Client: The target is a spore coat protein U/FanG domain-containing protein from Pseudomonadota: MSGIINLACTSKRNWLLPWIITLFFTFMGYQSRACTINITSVNFGSYDLFSNAASDSTGNIDVNCPSGVGYTIGLSAGNGSYEQRGMSNGTHTLNYNLYTAANREFVWEDATTSGAKVSGSGTGMNINHVVYGRIPPRQNVRAGSYSDTVNLIINF

The starting design is an 88-residue minibinder: MTLTLLAIEYLPDDAKAIIYDKDGNKYSGKQEWNDDIEKQVLRIDEDDYPYLKNAKDGDEITLINEDGDEFKVRVEKSDDGTVYVYEI

Backbone model:
Amino acid sequence: MSGIINLACTSKRNWLLPWIITLFFTFMGYQSRACTINITSVNFGSYDLFSNAASDSTGNIDVNCPSGVGYTIGLSAGNGSYEQRGMSNGTHTLNYNLYTAANREFVWEDATTSGAKVSGSGTGMNINHVVYGRIPPRQNVRAGSYSDTVNLIINF
Amino acid sequence: MTLTLLAIEYLPDDAKAIIYDKDGNKYSGKQEWNDDIEKQVLRIDEDDYPYLKNAKDGDEITLINEDGDEFKVRVEKSDDGTVYVYEI
């Protein structure tokens, strides 16, 4: 007679175990995996007064997303326009631009425009995206430090 | 998601530049801003002044960079003996 009562308790435990395991798997599925982004700014160095060569440099956007996470990377115009970005020293503007590829054919634009942007897909590993910068030659500007700030916009 | 990307370019003060005349004489100096003419100028090194002995203050001459590109410049000879050139 006592074995029937123990079986009822055992069956009650059996019902709870499958439900707990189901909830546990559901809860483990909610563990978020964030993307990480590391940026190296574009630094052009010195500017030669008597040169017809553009001043070219690069920066990096390193993206680490979970495998299969698609994304696009846009860059804002900063203080200028997509046709002509500008770095400022407070009084003078040094024109420059940012491009999606080494041939510098396509300006890297905002993800909300029809202009060029960069796409990728996460691998669980770091993915490097190069930012190609150019300062056109023959600009009459004051010596000193020039800078611009552009926003990185990543869409998933 | 939006992140700020900082693009920084430095135009160092007193950056050196080198240019040549048609005879291959090398002129070197420091780049500096001239407030009176609102131009970036090349202040010629004193060692190179003998190469400009035939140029007069205000002369327009052609100088040539290392790549063979030609630049029309004006020569300025200040009262204190300083010589500089700037593109026109």
């Amino acid at each position: 007679m006592s074995g029937i009562i123990n079986l009822a308790c055992t069956s009650k435990r059996n019902w709870l175990l499958p439900w707990i395991i189901t909830l546990f798997f559901t809860f483990m599925g909610y563990q978020s995996r964030a993307c990480t982004i590391n940026i190296t700014s574009v630094n052009f160095g010195s500017y030669d007064l008597f040169s017809n060569a553009a001043s070219d440099s690069t920066g990096n956007i390193d993206v680490n997303c979970p495998s299969g996470v698609g994304y696009t990377i846009g860059l804002s115009a900063g203080n200028g326009s997509y046709e002509q970005r500008g770095m400022s020293n407070g009084t003078h503007t040094l024109n420059y631009n940012l491009y999606t590829a080494a041939n510098r054919e396509f300006v890297w634009e905002d993800a909300t425009t029809s202009g060029a942007k960069v796409s990728g897909s996460g691998t669980g590993m770091n993915i490097n995206h190069v930012v190609y910068g150019r300062i056109p030659p023959r600009q009459n500007v004051r010596a000193g430090s020039y800078s611009d700030t552009v926003n990185l916009i990543i869409n998933f | 998601m939006t992140l700020t990307l900082l693009a920084i370019e430095y135009l160092p003060d007193d950056a050196k530049a080198i240019i040549y005349d048609k005879d291959g004489n090398k002129y070197s100096g420091k780049q500096e801003w001239n407030d009176d003419i609102e131009k970036q100028v090349l202040r010629i090194d004193e060692d190179d002044y003998p190469y400009l002995k035939n140029a007069k203050d205000g002369d327009e001459i052609t100088l040539i960079n290392e790549d063979g590109d030609e630049f029309k410049v004006r020569v300025e000879k200040s009262d204190d003996g300083t010589v500089y050139v700037y593109e026109i």

How does it sit?

Consultant: Every structure and binding effect here is a computational prediction, not a measurement. The binder's first strand pairs with the target backbone from Gly144 to Leu152. Binder Ile19, Leu42 and Phe71 gather around target Phe50, while binder Asp35 and Glu87 form salt bridges with target Arg142 and Arg138, respectively.

Client: Each candidate alters the parent, the best binder so far. What do Glu9→Asn and Gln40→Asp do?

Consultant: Predicted affinity increases, making this the parent. Asn9 keeps the packing against target Phe44, Met87, Leu94 and Ile135 and adds a hydrogen bond to target Gly45. Asp40 gains one to target Val141. Removing a charge from greasy surroundings may help, though neither substitution is isolated.

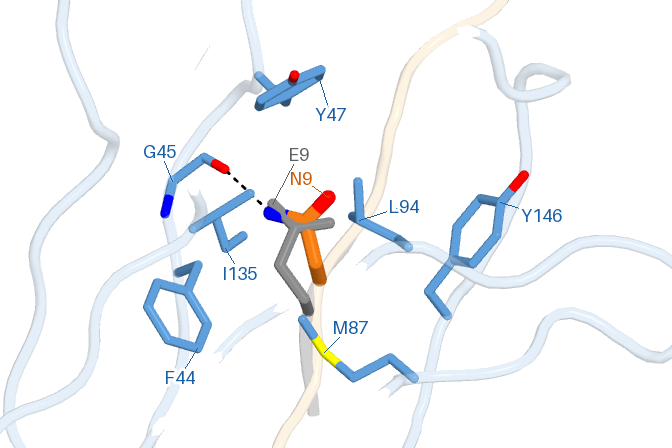
Glu9→Asn near target Phe44 and Gly45, with the old side chain gray, the new one orange and target residues blue. The close-ups each come from a single predicted structure, whose polar contacts are dashed; a bond that most other predictions lack is treated as absent in the text.

Client: And Ile8→Leu with Asp69→Arg?

Consultant: That candidate ranks worse. In the parent, Ile8 lies against target Asn43 and Ser147, and Asp69 hydrogen-bonds to target Asn52. The variant cannot be placed reliably, so its contacts offer no explanation.

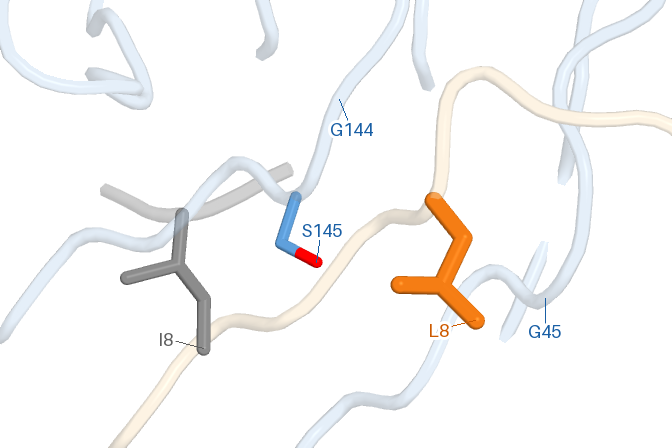
Ile8→Leu near target Gly45 and Ser145, with the old binder overlaid on the new pose.

Client: What about Asn9→Ile and Phe71→Ile?

Consultant: They come out ahead in the prediction and carry forward. Ile9 contacts target Phe44, Met87 and Tyr146, a hydrophobic patch that plausibly suits it. Ile71 retains target Phe50 and Arg138 but loses Ser51.

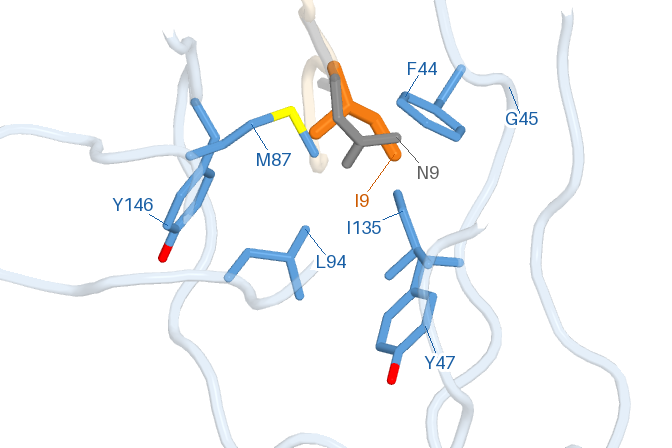
Asn9→Ile among target Phe44, Met87 and Tyr146.

Client: Ala7→Gly with Ile9→Asn?

Consultant: This is expected to be a weaker binder. Gly7 loses alanine's packing against target Met87 and Tyr96, and the pose shifts, with Asn9 pairing with target Val42 and Phe44 instead of Tyr146. The two nonpolar side chains may help seat the strand.

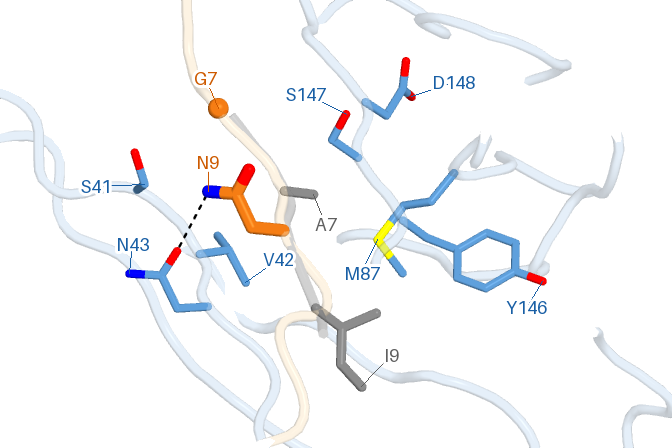
Ile9→Asn and Ala7→Gly near target Val42, Asn43 and Met87.

Client: How do Thr4→Leu and Leu6→Tyr fare?

Consultant: They rank far worse. The parent's Thr4 only grazes the target, while its Leu6 rests against target Thr149. Larger side chains might crowd the first strand, but no dependable pose emerges to support that.

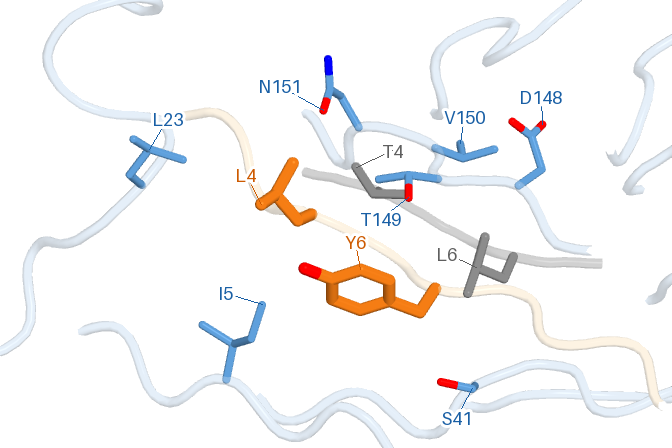
Leu6→Tyr and Thr4→Leu near target Ser41 and Thr149.

Client: Glu38→Tyr, Asn65→Arg and Glu70→Lys?

Consultant: Predicted affinity is essentially unchanged, so the parent stays. Tyr38 keeps the backbone hydrogen bond to target Asn140, and binder position 70 has no lasting contact either way. Arg65 trades a hydrogen bond to target Phe50 for packing against the like-charged target Arg138.

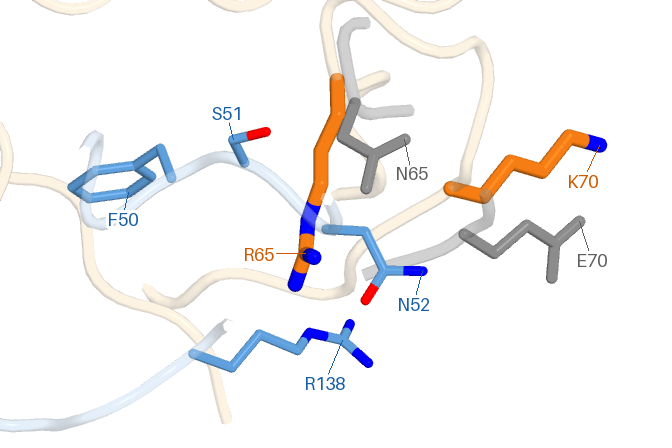
Asn65→Arg and Glu70→Lys near target Phe50 and Arg138.

Client: What happens with Ala7→Gly, Ile9→Val and Leu11→Phe?

Consultant: Predicted affinity decreases sharply. The strand slips by two residues: Gly7 pairs with target Tyr146 instead of Asp148, and Val9 takes target Gly144 from binder position 11. These side chains may together set the register, meaning which residues pair across strands.

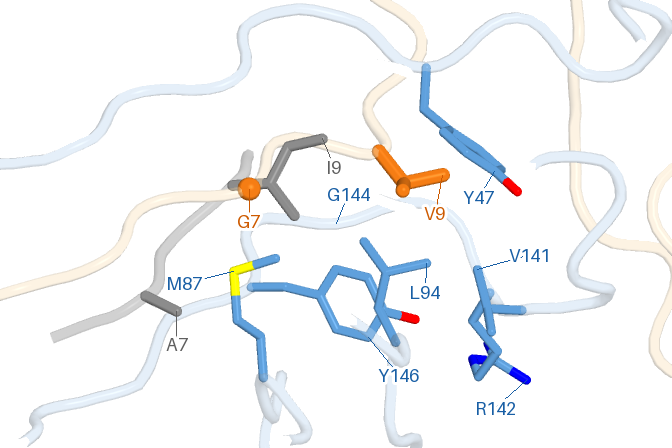
Ile9→Val and Ala7→Gly near target Gly144 and Tyr146, with the old binder overlaid on the new pose.

Client: In the second strand, Ala17→Tyr and Ile19→Arg?

Consultant: They are predicted to destabilize the complex greatly. Tyr17 hydrogen-bonds to target Tyr47 and Arg19 forms a salt bridge with target Asp48, but Ile19's contact with target Phe50 disappears. Polar gains apparently cannot replace covering that ring.

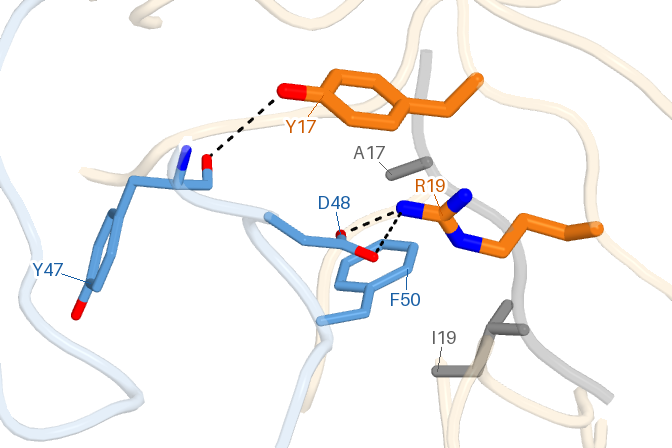
Ala17→Tyr and Ile19→Arg beside target Tyr47, Asp48 and Phe50.

Client: Ile8→Gly with Asp40→Gln?

Consultant: This candidate ranks better and becomes the parent. Gly8 gives up packing against target Asn43 and Ser147 but keeps its backbone bonds to target Val42 and Phe44, while the restored Gln40 loses the bond to target Val141. Binder Ile9 now reaches target Ser46 and Ile135, so glycine may let the strand settle closer.

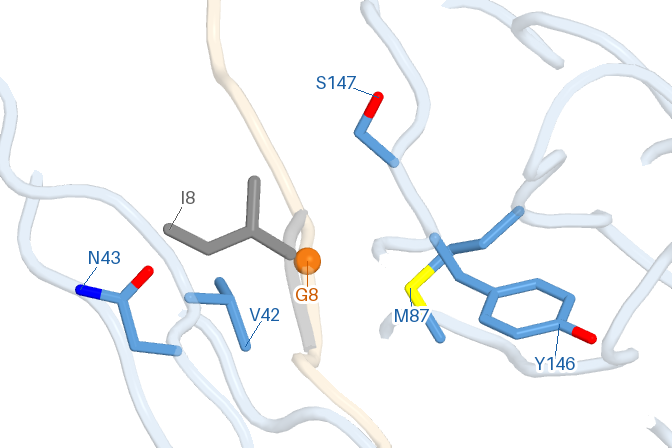
Ile8→Gly near target Val42, Asn43 and Ser147.

Client: And Ile9→Lys with Ile71→Phe?

Consultant: The pair falls far behind in the prediction. Lys9 keeps its backbone bond to target Tyr146 but loses all of isoleucine's packing, whereas Phe71 regains target Phe50 and Ser51. A charge at the hydrophobic patch is the likelier cause.

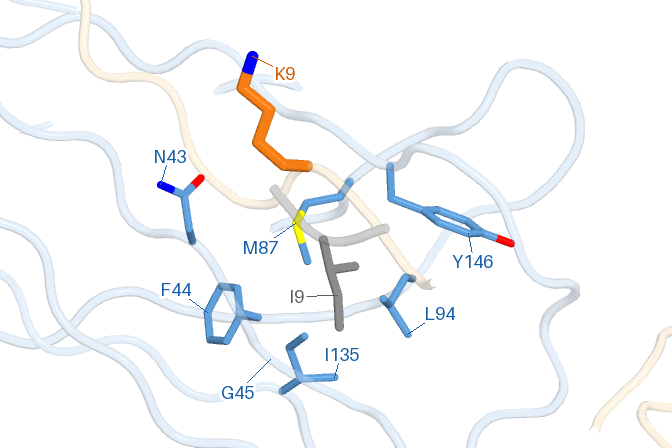
Ile9→Lys near target Phe44, Ile135 and Tyr146.

Client: What of Leu3→Val and Ala7→Glu?

Consultant: That is expected to be a much weaker binder. Val3 keeps target Ile39 but loses Ile37 and Leu152, and Glu7 leaves target Tyr96 and Asp148 for Ser41 and Val42. Binder Gly8 also loses its backbone bonds. Shorter reach and added charge could both unseat the strand.

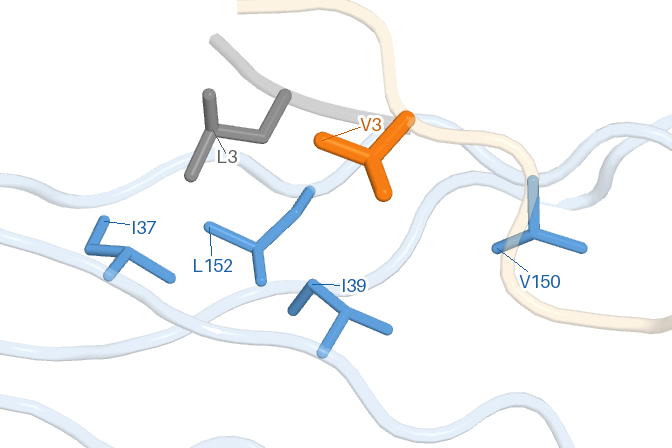
Leu3→Val near target Ile37, Ile39 and Leu152.

Client: Leu6→Asp, Ile19→Leu and Ile71→Phe?

Consultant: Predicted affinity increases greatly, and all three enter the parent. Asp6 hydrogen-bonds to target Thr149, whose hydroxyl suits a polar partner, where leucine only packed. Leu19 stays against target Phe50, now joined by binder Phe71, Ala17 and Gln31. Fuller enclosure of that ring may contribute, but no substitution can take sole credit.

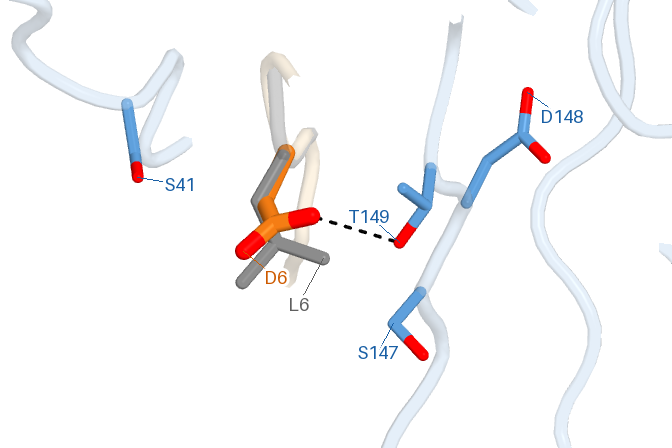
Leu6→Asp near target Ser41 and Thr149.

Client: How about Leu3→Gln and Leu11→Gln?

Consultant: They rank far worse. Both keep their backbone pairing, but Gln3 loses target Ile37, and Gln11 loses target Tyr146 despite a new hydrogen bond to target Tyr47. The leucines seem better matched to these nonpolar surfaces.

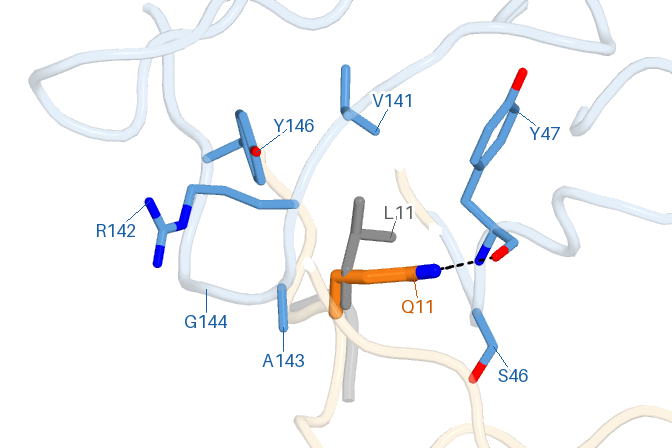
Leu11→Gln near target Tyr47, Ala143 and Tyr146.

Client: Leu5→Pro with Glu87→Asp?

Consultant: These are predicted to destabilize the complex severely. Asp87 preserves the salt bridge to target Arg138, whereas Pro5 loses leucine's contacts with target Ile39 and Val131. Proline also generally fits strands poorly, making it the main suspect.

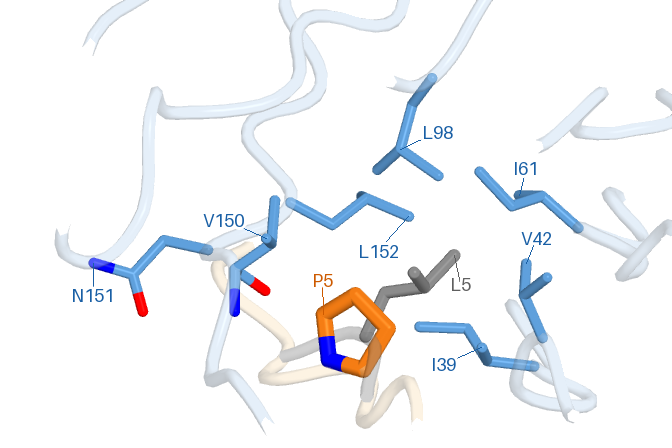
Leu5→Pro near target Ile39, Val150 and Asn151.

Client: And Ala7→Gly with Leu11→Glu?

Consultant: This candidate comes out far behind in the prediction. The pose shifts, Gly7 loses target Tyr96 and pairs with Tyr146, and Glu11 has no persistent contact. A carboxylate probably suits leucine's site by target Tyr47 and Ala143 poorly.

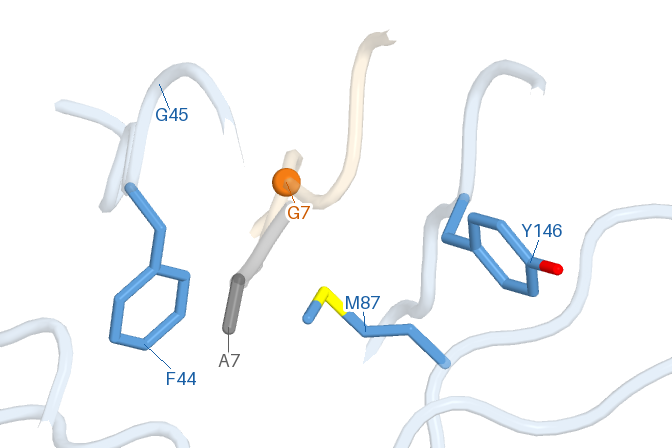
Ala7→Gly near target Phe44 and Tyr146, with the old binder overlaid on the new pose.

Client: What do Leu19→Ile and Lys39→Asp do?

Consultant: Predicted affinity decreases steeply. Ile19 still touches target Phe50, and Asp39 hydrogen-bonds to target Asn140 where lysine packed. Hydrogen bonds to target Asn52 and Arg138 vanish elsewhere, but the contacts do not readily explain so large a drop.

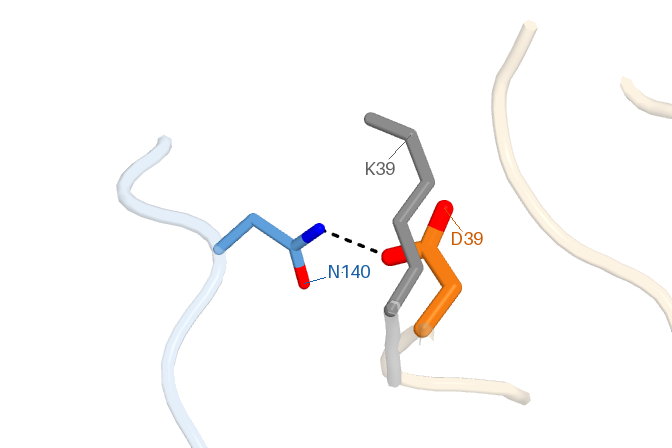
Lys39→Asp beside target Asn140.

Client: Tyr10→Lys and Leu11→Ala?

Consultant: A much weaker binder is expected. Lys10 only brushes target Ser145, where tyrosine rested, and Ala11 loses target Tyr47, Ala143 and Tyr146. This end of the strand appears to need substantial packing.

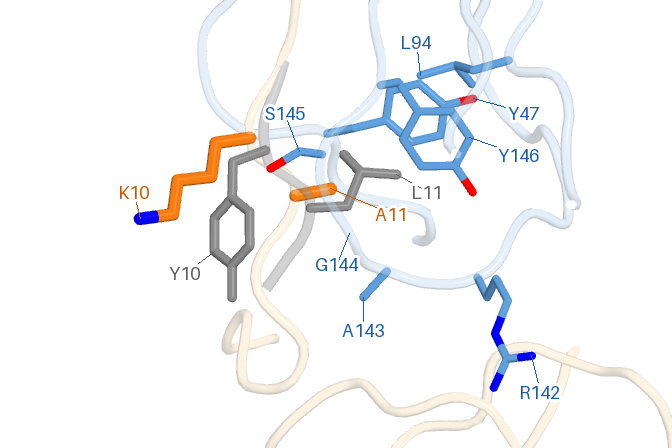
Leu11→Ala and Tyr10→Lys near target Tyr47, Ser145 and Tyr146.

Client: Which design is best overall?

Consultant: The one carrying Leu6→Asp, Ile8→Gly, Glu9→Ile and Ile19→Leu, with Gln40 and Phe71 restored. It ranks far better than the start, with a confidently predicted interface.

Its sequence is: MTLTLDAGIYLPDDAKAILYDKDGNKYSGKQEWNDDIEKQVLRIDEDDYPYLKNAKDGDEITLINEDGDEFKVRVEKSDDGTVYVYEI

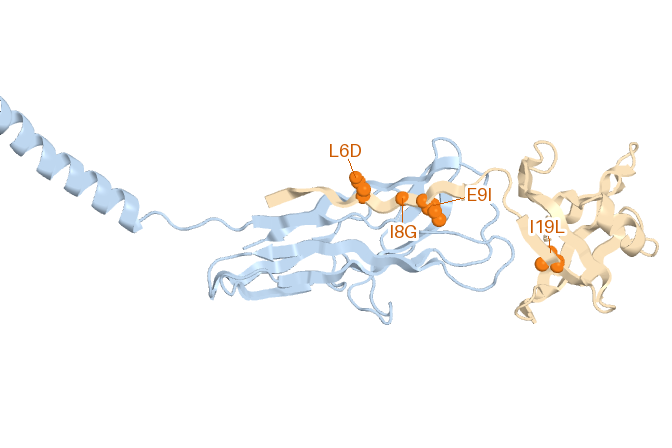
The whole final complex, with the target pale blue, the binder pale orange and side chains that differ from the start as orange spheres.

Client: So what does this target want from a binder?

Consultant: The predictions favor a first strand paired along both edges, with nonpolar Leu3, Leu5, Ala7, Ile9 and Leu11 against the target's hydrophobic surface. Between them, they favor polar Asp6, tiny Gly8 and aromatic Tyr10. Elsewhere, they favor hydrophobic binder Leu19, Leu42 and Phe71 around target Phe50, with acidic partners retained for target Arg138 and Arg142.

Because substitutions come in groups, single-position preferences are inferences. Still, the predictions argue against charges at binder positions 7, 9, 11 and 19, shorter or polar replacements for Leu3 and Leu11, glycine at 7, proline at 5, and added bulk at 4 and 6 together.